Researcher: A loop glycine, with no side chain to shield its backbone, sits beside the helices of this site. The target is an addiction module antidote protein from Cyanophyceae, and the binder is a nanobody.

Target sequence: MKLRDISETFEADLQDSEFVQVYLEEAMHDGTPNLLVALRNVIQANEGMADIAQEVGVGRESLYKTLSETGNPHFATIEKVIKALGLRLTIAPAAMAKASSI

Starting nanobody: QVQLQESGGGLVQPGGSLRLSCAASGFTNKFYSLSWVRQAPGEGREWVSSIRIFWGETFYAKSVKGRFTIARDNVKNTLYLLMDSLKSDDTAVYYCAKSGEASDLENASWGQGTQVTVSS

Computed backbone of the complex, before any changes:
Amino acid sequence: MKLRDISETFEADLQDSEFVQVYLEEAMHDGTPNLLVALRNVIQANEGMADIAQEVGVGRESLYKTLSETGNPHFATIEKVIKALGLRLTIAPAAMAKASSI
Amino acid sequence: QVQLQESGGGLVQPGGSLRLSCAASGFTNKFYSLSWVRQAPGEGREWVSSIRIFWGETFYAKSVKGRFTIARDNVKNTLYLLMDSLKSDDTAVYYCAKSGEASDLENASWGQGTQVTVSS
């Protein structure tokens, strides 16, 4: 297996809406640093950094730095980014979260 | 700058079919919705159908569900509305609109419209 092959597949997957939905959901469960990086990766793969930054009300470079493993945005910023991607946050009881099939 | 241009309208008999097109340009991201909205003479604008571009989800007004199909050509960045089983009540100017969310038509960018007339 070659690292170039994995990278090329990952970039293509980030443009696939079914993959992205699962990717972001898994990143949310993995914790905030992983969620921030996952959001950045999705936005970048779809050439959205400038437009999303404008909708959120920040500069492009500021958004890039905020969506990093070491970023510490307010929750309101995360909510705005998720909304700008056409998504919304939902709350479910933890016992119901294991019922998905593969 | 966002530009939307509708075409494909015309005169058709009841029960007939038409395909409307909307050419969209002036933006690069994929995280938006495109909608068809119509306005009959003397009435307000009525939402008809929407599609979420990145997520692929489609929505239809009750009055057109089962008769109209919204579709998109990703290569040409063109939105279509395939209209079947047309009725006189479908007579209107049909507009293409771009918004971040399908429900946020107050902040949408709009095209100039194309006339559809259903008459015997």
């Amino acid at each position: 297996m070659k690292l170039r092959d994995i990278s090329e597949t990952f970039e293509a997957d980030l443009q696939d809406s079914e993959f992205v939905q699962v990717y972001l959901e898994e990143a949310m469960h993995d914790g905030t640093p992983n969620l921030l990086v996952a959001l950045r990766n999705v936005i970048q793969a779809n050439e959205g950094m400038a437009d999303i930054a404008q909708e959120v009300g920040v500069g492009r470079e500021s958004l890039y730095k905020t969506l990093s493993e070491t970023g510490n945005p307010h929750f309101a910023t995360i909510e705005k980014v998720i909304k700008a991607l056409g998504l919304r946050l939902t709350i479910a009881p933890a016992a119901m979260a294991k019922a998905s099939s593969i | 700058q966002v530009q939307l241009q509708e075409s494909g309208g015309g005169l058709v008999q009841p029960g007939g079919s038409l395909r409307l097109s909307c050419a969209a340009s002036g933006f690069t991201n994929k995280f938006y919705s495109l909608s068809w909205v119509r306005q009959a003479p003397g009435e307000g604008r009525e939402w008809v159908s929407s599609i979420r571009i990145f997520w692929g989800e489609t929505f239809y007004a009750k009055s057109v569900k089962g008769r109209f199909t919204i579709a998109r050509d990703n290569v040409k960045n063109t939105l279509y509305l395939l209209m079947d089983s047309l009725k006189s009540d479908d007579t209107a100017v049909y507009y293409c609109a771009k918004s971040g969310e399908a429900s946020d038509l107050e902040n949408a960018s709009w095209g100039q419209g194309t006339q559809v007339t259903v008459s015997s």

How do they meet?

Modeller: Both the structures and the outcomes come from computation, with nothing measured in a laboratory. Numbering runs sequentially along each chain, not by an antibody scheme. In the binder's CDR1, N29 hydrogen-bonds to target D51, and F31 rests against target N46, I52 and L85. In CDR2, R52 bonds to the backbone of that target glycine, G86, while F54 and W55 cover a patch around target S17 and V20. Each variant is made from and compared with the reference, the best design so far.

Researcher: What comes of K to M at position 30, R to Q at position 52 and F to H at position 54?

Modeller: Binder K30 grazes target Q15 and N46, R52 holds its backbone bond, and F54 lies against target Q15, S17, V20 and N46. Computed binding goes down. No reliable pose emerges, so the responsible edit is unclear.

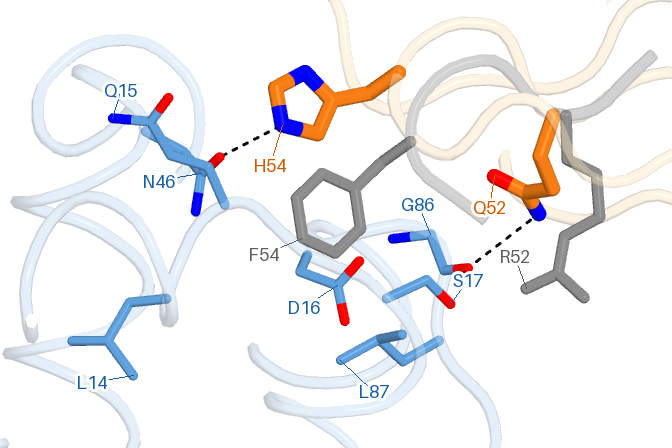
Binder F to H at position 54 and R to Q at position 52 near target Q15, N46 and G86, with old side chains gray, new ones orange and target residues blue. Here and below, any dashes link polar atoms that lie close in one sampled model; the description keeps to bonds found in a majority of the models.

Researcher: And W to S at position 55?

Modeller: Binder W55 spans target S17, V20, Q21 and L87 and hydrogen-bonds to the backbone of target L85. The variant scores below the reference. Its placement is uncertain, but serine is probably too small to replace that broad ring.

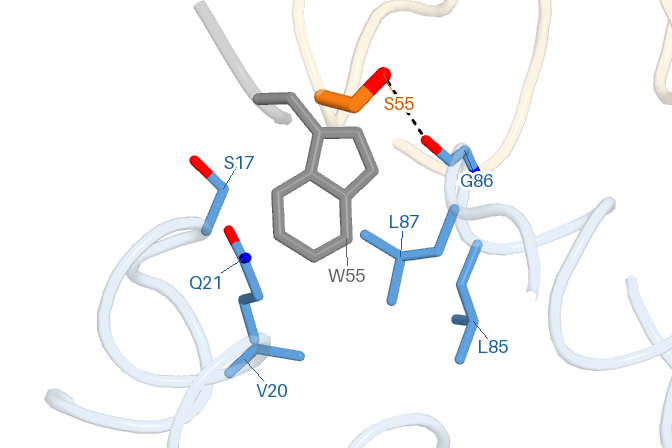
Binder W to S at position 55, near target V20, Q21 and L87.

Researcher: What about F to W at position 54 with E to R at position 101?

Modeller: Binder F54 occupies the patch by target V20, and E101 in CDR3 brushes target K83. The pair is predicted to diminish binding. Arginine near a lysine might be repelled, though there is no dependable structure to support this.

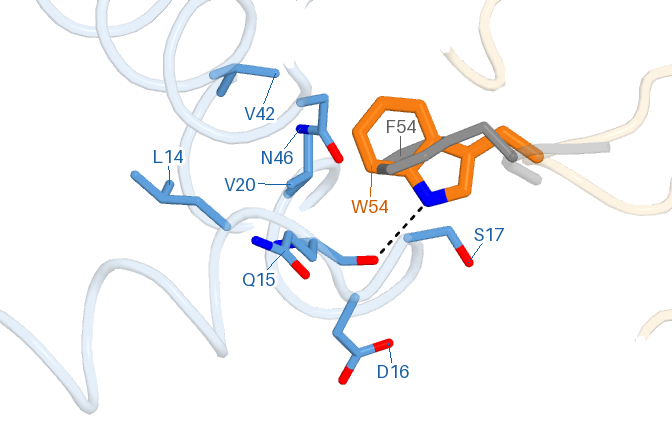
Binder F to W at position 54, near target Q15, V20 and N46.

Researcher: What does G to R at position 100 do?

Modeller: Binder G100 has no lasting contact with the target. Computed binding is about unchanged, so the edit is not kept. The arginine forms a salt bridge with target E55 and leans on target A84, and binder T28 gains a hydrogen bond to target D51. These added contacts leave the flat result unexplained.

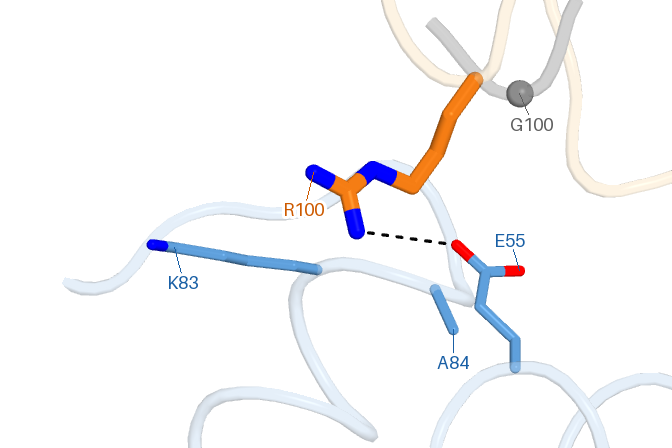
Binder G to R at position 100, near target E55, K83 and A84.

Researcher: How about K to Y at position 30 and F to W at position 31?

Modeller: Binder K30 lightly meets target Q15 and N46, while F31 nestles among target N46, I52 and L85. This variant scores below the reference and has no trustworthy pose. Two bulky rings may crowd the area, but neither is tested alone.

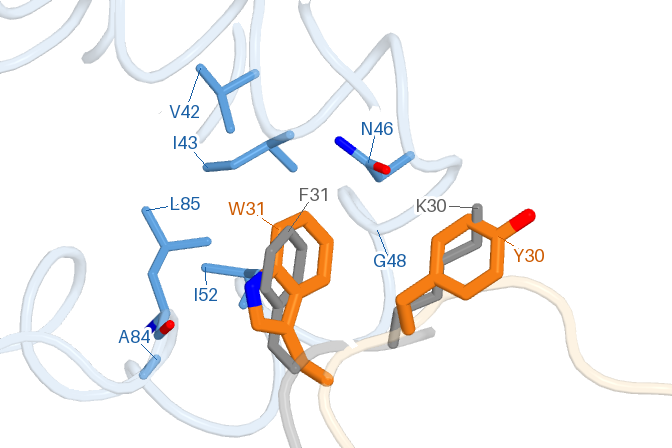
Binder F to W at position 31 and K to Y at position 30, near target N46, I52 and L85.

Researcher: Suppose F to W at position 54 comes with E to M at position 101?

Modeller: Again, binder F54 covers the target's V20 patch and E101 skims target K83. The variant scores level with the reference, which stays. Binder W54 keeps the phenylalanine's partners, M101 lies along target A84, L85 and G86, and R52 loses its backbone bond. Tryptophan can apparently fit at 54, which points to R101 as the trouble in the earlier pairing.

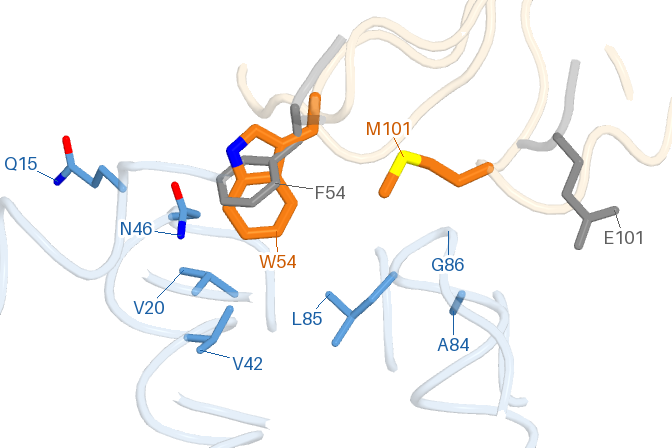
Binder F to W at position 54 and E to M at position 101, near target V20, N46 and L85.

Researcher: And F to S at position 54 alone?

Modeller: The binder's ring touches target Q15, S17, V20 and N46. Replacing it is predicted to diminish binding. The pose is unresolved, but a small polar side chain likely leaves this patch uncovered.

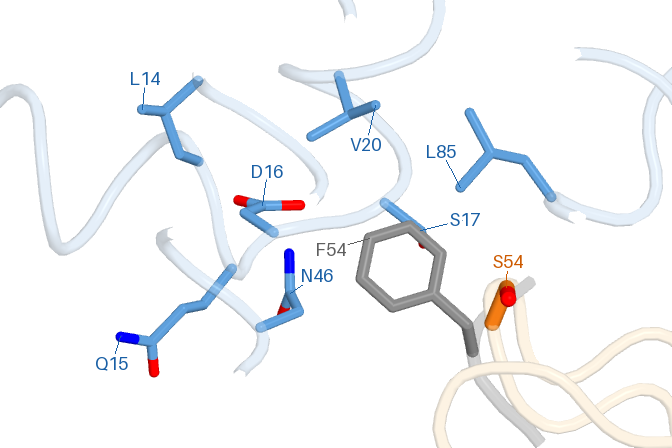
Binder F to S at position 54, laid onto the reference pose near target Q15, V20 and N46.

Researcher: What happens with N to S at position 29 and E to S at position 101?

Modeller: Binder N29 bonds to target D51 through both backbone and side chain, and E101 just reaches target K83. Computed binding goes up sharply, and this becomes the reference. Binder S29 rests on target D51, while S101 makes only glancing contacts. Binder T28 now meets target E47 and K30 forms a backbone-to-backbone bond with target N46, although R52 loses its bond. The smaller residue at 29 may let CDR1 settle better, but the edits are not separated here.

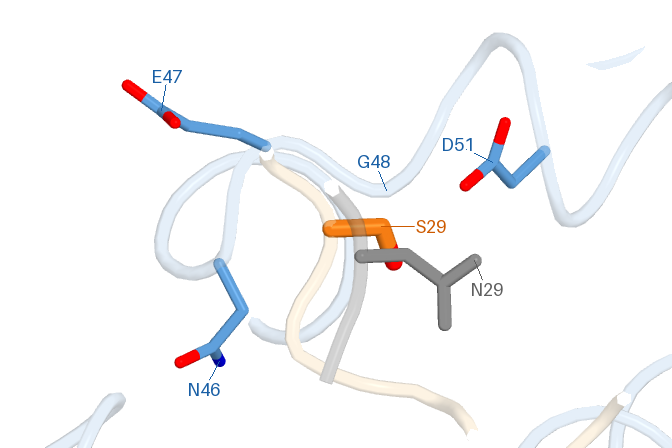
Binder N to S at position 29, near target N46, E47 and D51.

Researcher: From there, what of S to H at position 29, K to S at position 30 and R to L at position 52?

Modeller: Binder S29 touches target D51, K30 bonds to target Q15 and N46, and R52 lies against target G86. The variant scores far below the reference. Binder H29 bonds to target D51, but S30 loses hold and L52 hardly reaches target G86. Losing the bonds from K30 plausibly contributes.

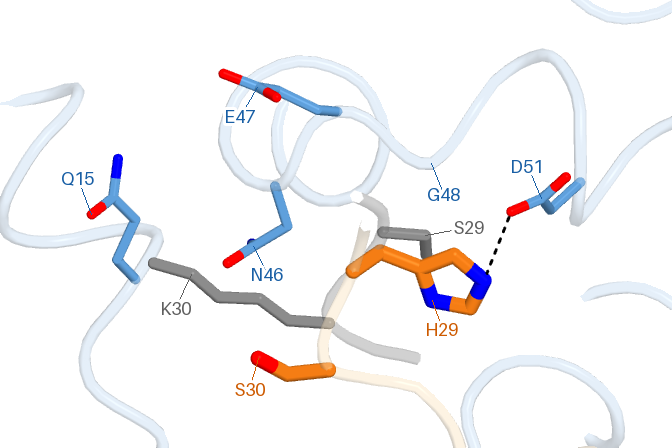
Binder S to H at position 29 and K to S at position 30, near target Q15, N46 and D51.

Researcher: How do R to Q at position 52, G to R at position 100 and A to P at position 102 fare?

Modeller: Binder R52 rests on target G86, while G100 and A102 graze target E55 and K83 respectively. Together the edits are predicted to boost binding, and all are carried forward. Binder Q52 bonds to the backbone of target G86. Binder R100 forms salt bridges with target D51 and E55 and bonds to the backbone of target A84, while P102 makes no stable contact. Arginine reaching both acids could explain the gain, but it brings none to the starting design, so the credit stays with the group.

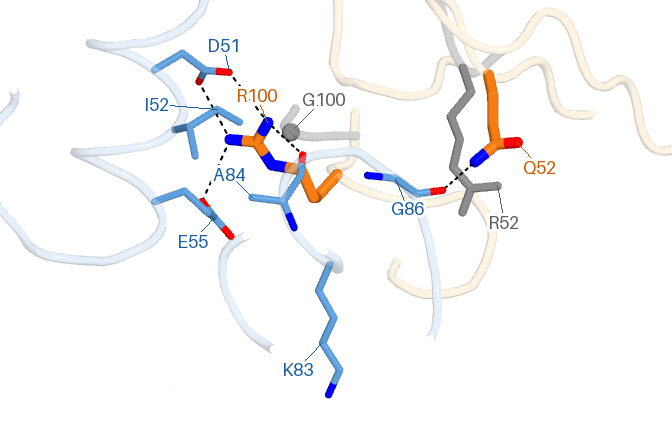
Binder G to R at position 100 and R to Q at position 52, near target D51, E55, A84 and G86.

Researcher: What about S to R at position 29 with F to I at position 54?

Modeller: Binder S29 now hydrogen-bonds to target D51, and F54 covers target Q15, S17 and V20. Computed binding goes down steeply. The pose shifts, with binder R29 forming a salt bridge to target D51 and I54 touching only target N46. Binder W55 loses target Q21, and R100 no longer rests on target A84. The new charge pair seems unable to offset the disturbed packing.

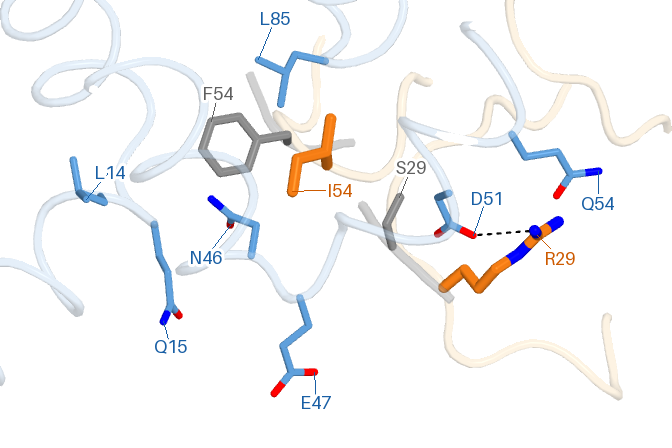
Binder F to I at position 54 and S to R at position 29, near target Q15, N46 and D51.

Researcher: And I to V at position 53, F to A at position 54 and S to R at position 103?

Modeller: Of these binder residues, only F54 consistently touches the target, at Q15, S17 and V20. The set is predicted to diminish binding greatly. None of the replacements holds a contact, and binder Q52 loses its backbone bond. The missing ring is the likeliest cause, given the result with serine there.

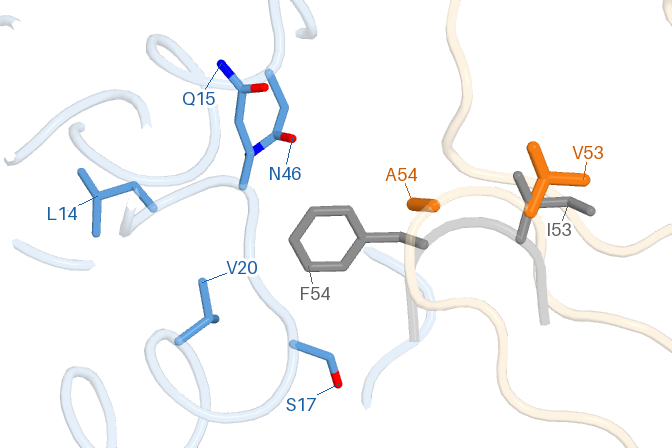
Binder F to A at position 54 and I to V at position 53, near target Q15, S17 and V20.

Researcher: What follows from S to T at position 29, Q to M at position 52 and R to H at position 100?

Modeller: Binder S29 bonds to target D51, Q52 to target G86, and R100 to both target acids and A84. The result scores far below the reference. Binder T29 and M52 touch the same partners without hydrogen bonds, and H100 bonds only to target E55. Histidine is shorter than arginine and mostly neutral, so weaker polar pairing at all three positions may be responsible.

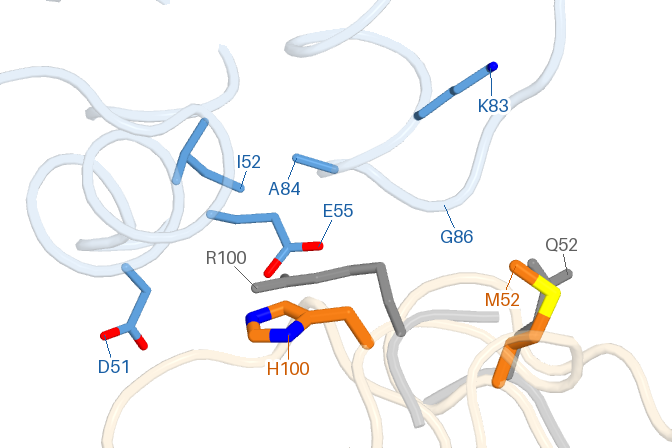
Binder R to H at position 100 and Q to M at position 52, near target D51, E55 and G86.

Researcher: How about W to F at position 55 and R to K at position 100?

Modeller: Besides their other contacts, binder W55 and R100 bond to the target backbone at L85 and A84 respectively. Computed binding goes down by a wide margin. Binder F55 keeps much of the packing but loses that bond and target Q21, while K100 merely lies against target E55. Phenylalanine lacks the indole NH and lysine lacks arginine's forked head, so either loss could matter.

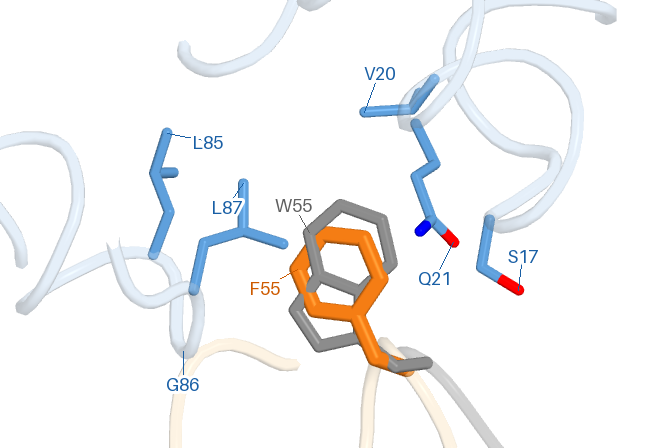
Binder W to F at position 55, near target V20, Q21 and L85.

Researcher: What does S to E at position 101 do?

Modeller: Binder S101 has no persistent partner in this reference. The variant scores above the reference and replaces it. The restored E101 only brushes target K83, so attraction between opposite charges is a tentative explanation. It also suggests that S29 drives the earlier paired gain, though the background differs.

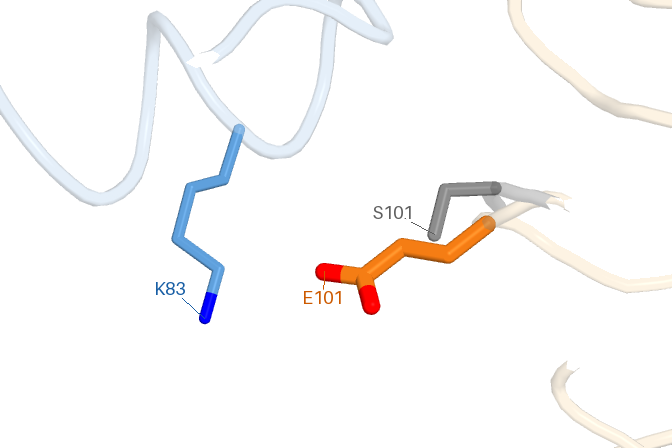
Binder S to E at position 101, near target K83.

Researcher: And F to R at position 31, R to I at position 100 and E to K at position 101?

Modeller: Binder F31 sits against target N46, I52 and L85, R100 pairs with target D51 and E55, and E101 is near target K83. These edits are predicted to diminish binding severely, and they yield no credible pose. Charge on a nonpolar patch, lost salt bridges and neighbouring lysines could each contribute.

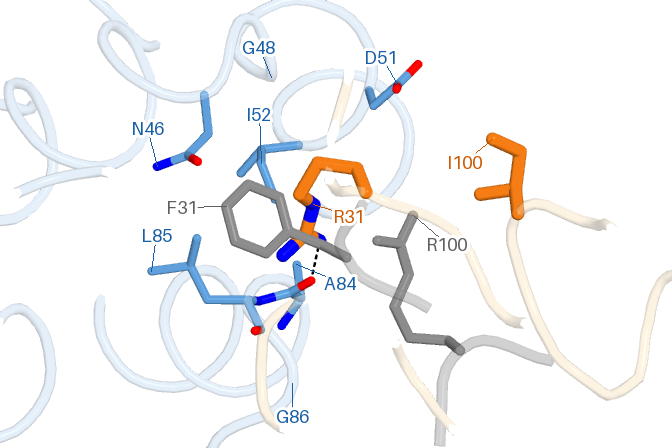
Binder F to R at position 31 and R to I at position 100, near target D51, I52 and L85.

Researcher: What about Q to Y at position 52?

Modeller: Binder Q52 hydrogen-bonds to the backbone of target G86. With this single edit, computed binding goes down a long way. Tyrosine lies against the glycine without bonding, probably because its rigid ring cannot put a donor where glutamine's flexible amide does.

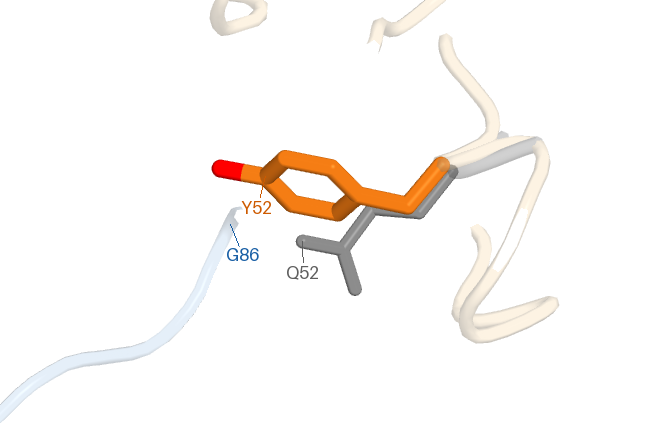
Binder Q to Y at position 52, near target G86.

Researcher: How do S to W at position 29, F to I at position 54 and R to N at position 100 fare?

Modeller: Binder S29 bonds to target D51, F54 covers the patch around target V20, and R100 bridges target D51 and E55. The variant scores far below the reference. It cannot be placed with confidence, perhaps because all three binding loops are disturbed at once.

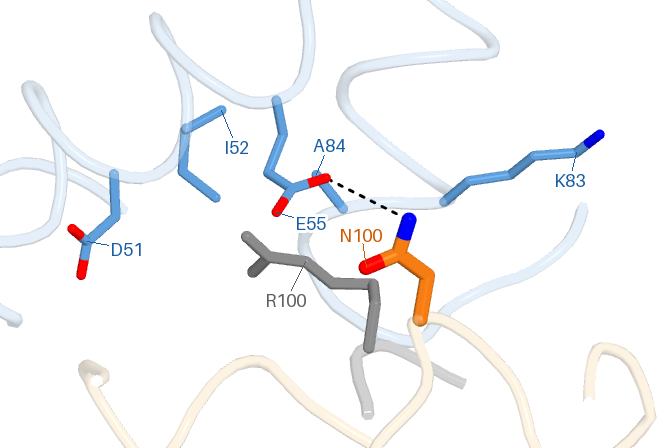
Binder R to N at position 100, near target D51, E55 and A84.

Researcher: And T to V at position 28, F to S at position 54 and R to N at position 100?

Modeller: Binder T28 skims target E47 and D51, while F54 and R100 hold the same patch and acids. Computed binding goes down heavily, with no settled pose. Losing the ring and the positive charge probably matters more than the edit at 28.

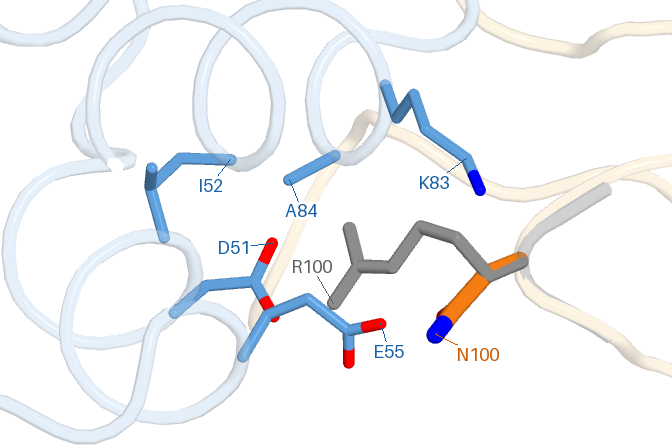
Binder R to N at position 100, laid onto the reference pose near target D51, E55 and A84.

Researcher: Which design comes out best overall?

Modeller: It carries N to S at position 29, R to Q at position 52, G to R at position 100 and A to P at position 102, with binder E101 restored. It scores far above the starting design, and its predicted interface is confident.

Final nanobody: QVQLQESGGGLVQPGGSLRLSCAASGFTSKFYSLSWVRQAPGEGREWVSSIQIFWGETFYAKSVKGRFTIARDNVKNTLYLLMDSLKSDDTAVYYCAKSREPSDLENASWGQGTQVTVSS

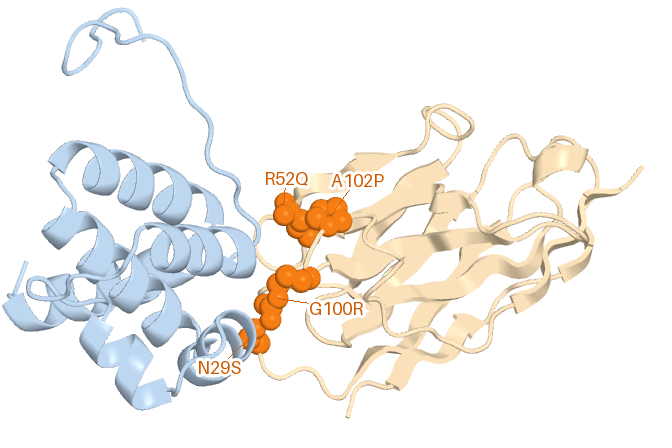
The whole final complex, with the target pale blue, the binder pale orange and side chains that differ from the start as orange spheres.

Researcher: So what does this target want from a binder?

Modeller: The predictions favor aromatic packing combined with well-placed hydrogen bonds. Binder F31 covers target I52 and L85. Position 54 suits a large nonpolar ring by target V20, with tryptophan tolerated in one pairing, and W55 both packs and bonds to the target's L85 backbone.

On the polar side, they favor a small serine at binder position 29 beside target D51, glutamine at 52 for the target's G86 backbone, and, in that setting, arginine at 100 spanning target D51 and E55. Glutamate is preferred over serine at 101, near target K83, while the role of binder P102 is unresolved.

The single edits argue against serine at binder positions 54 or 55 and tyrosine at 52. The combined edits argue, less directly, against bulk at 29, positive charge at 31 or 101, and replacing R100, even with lysine.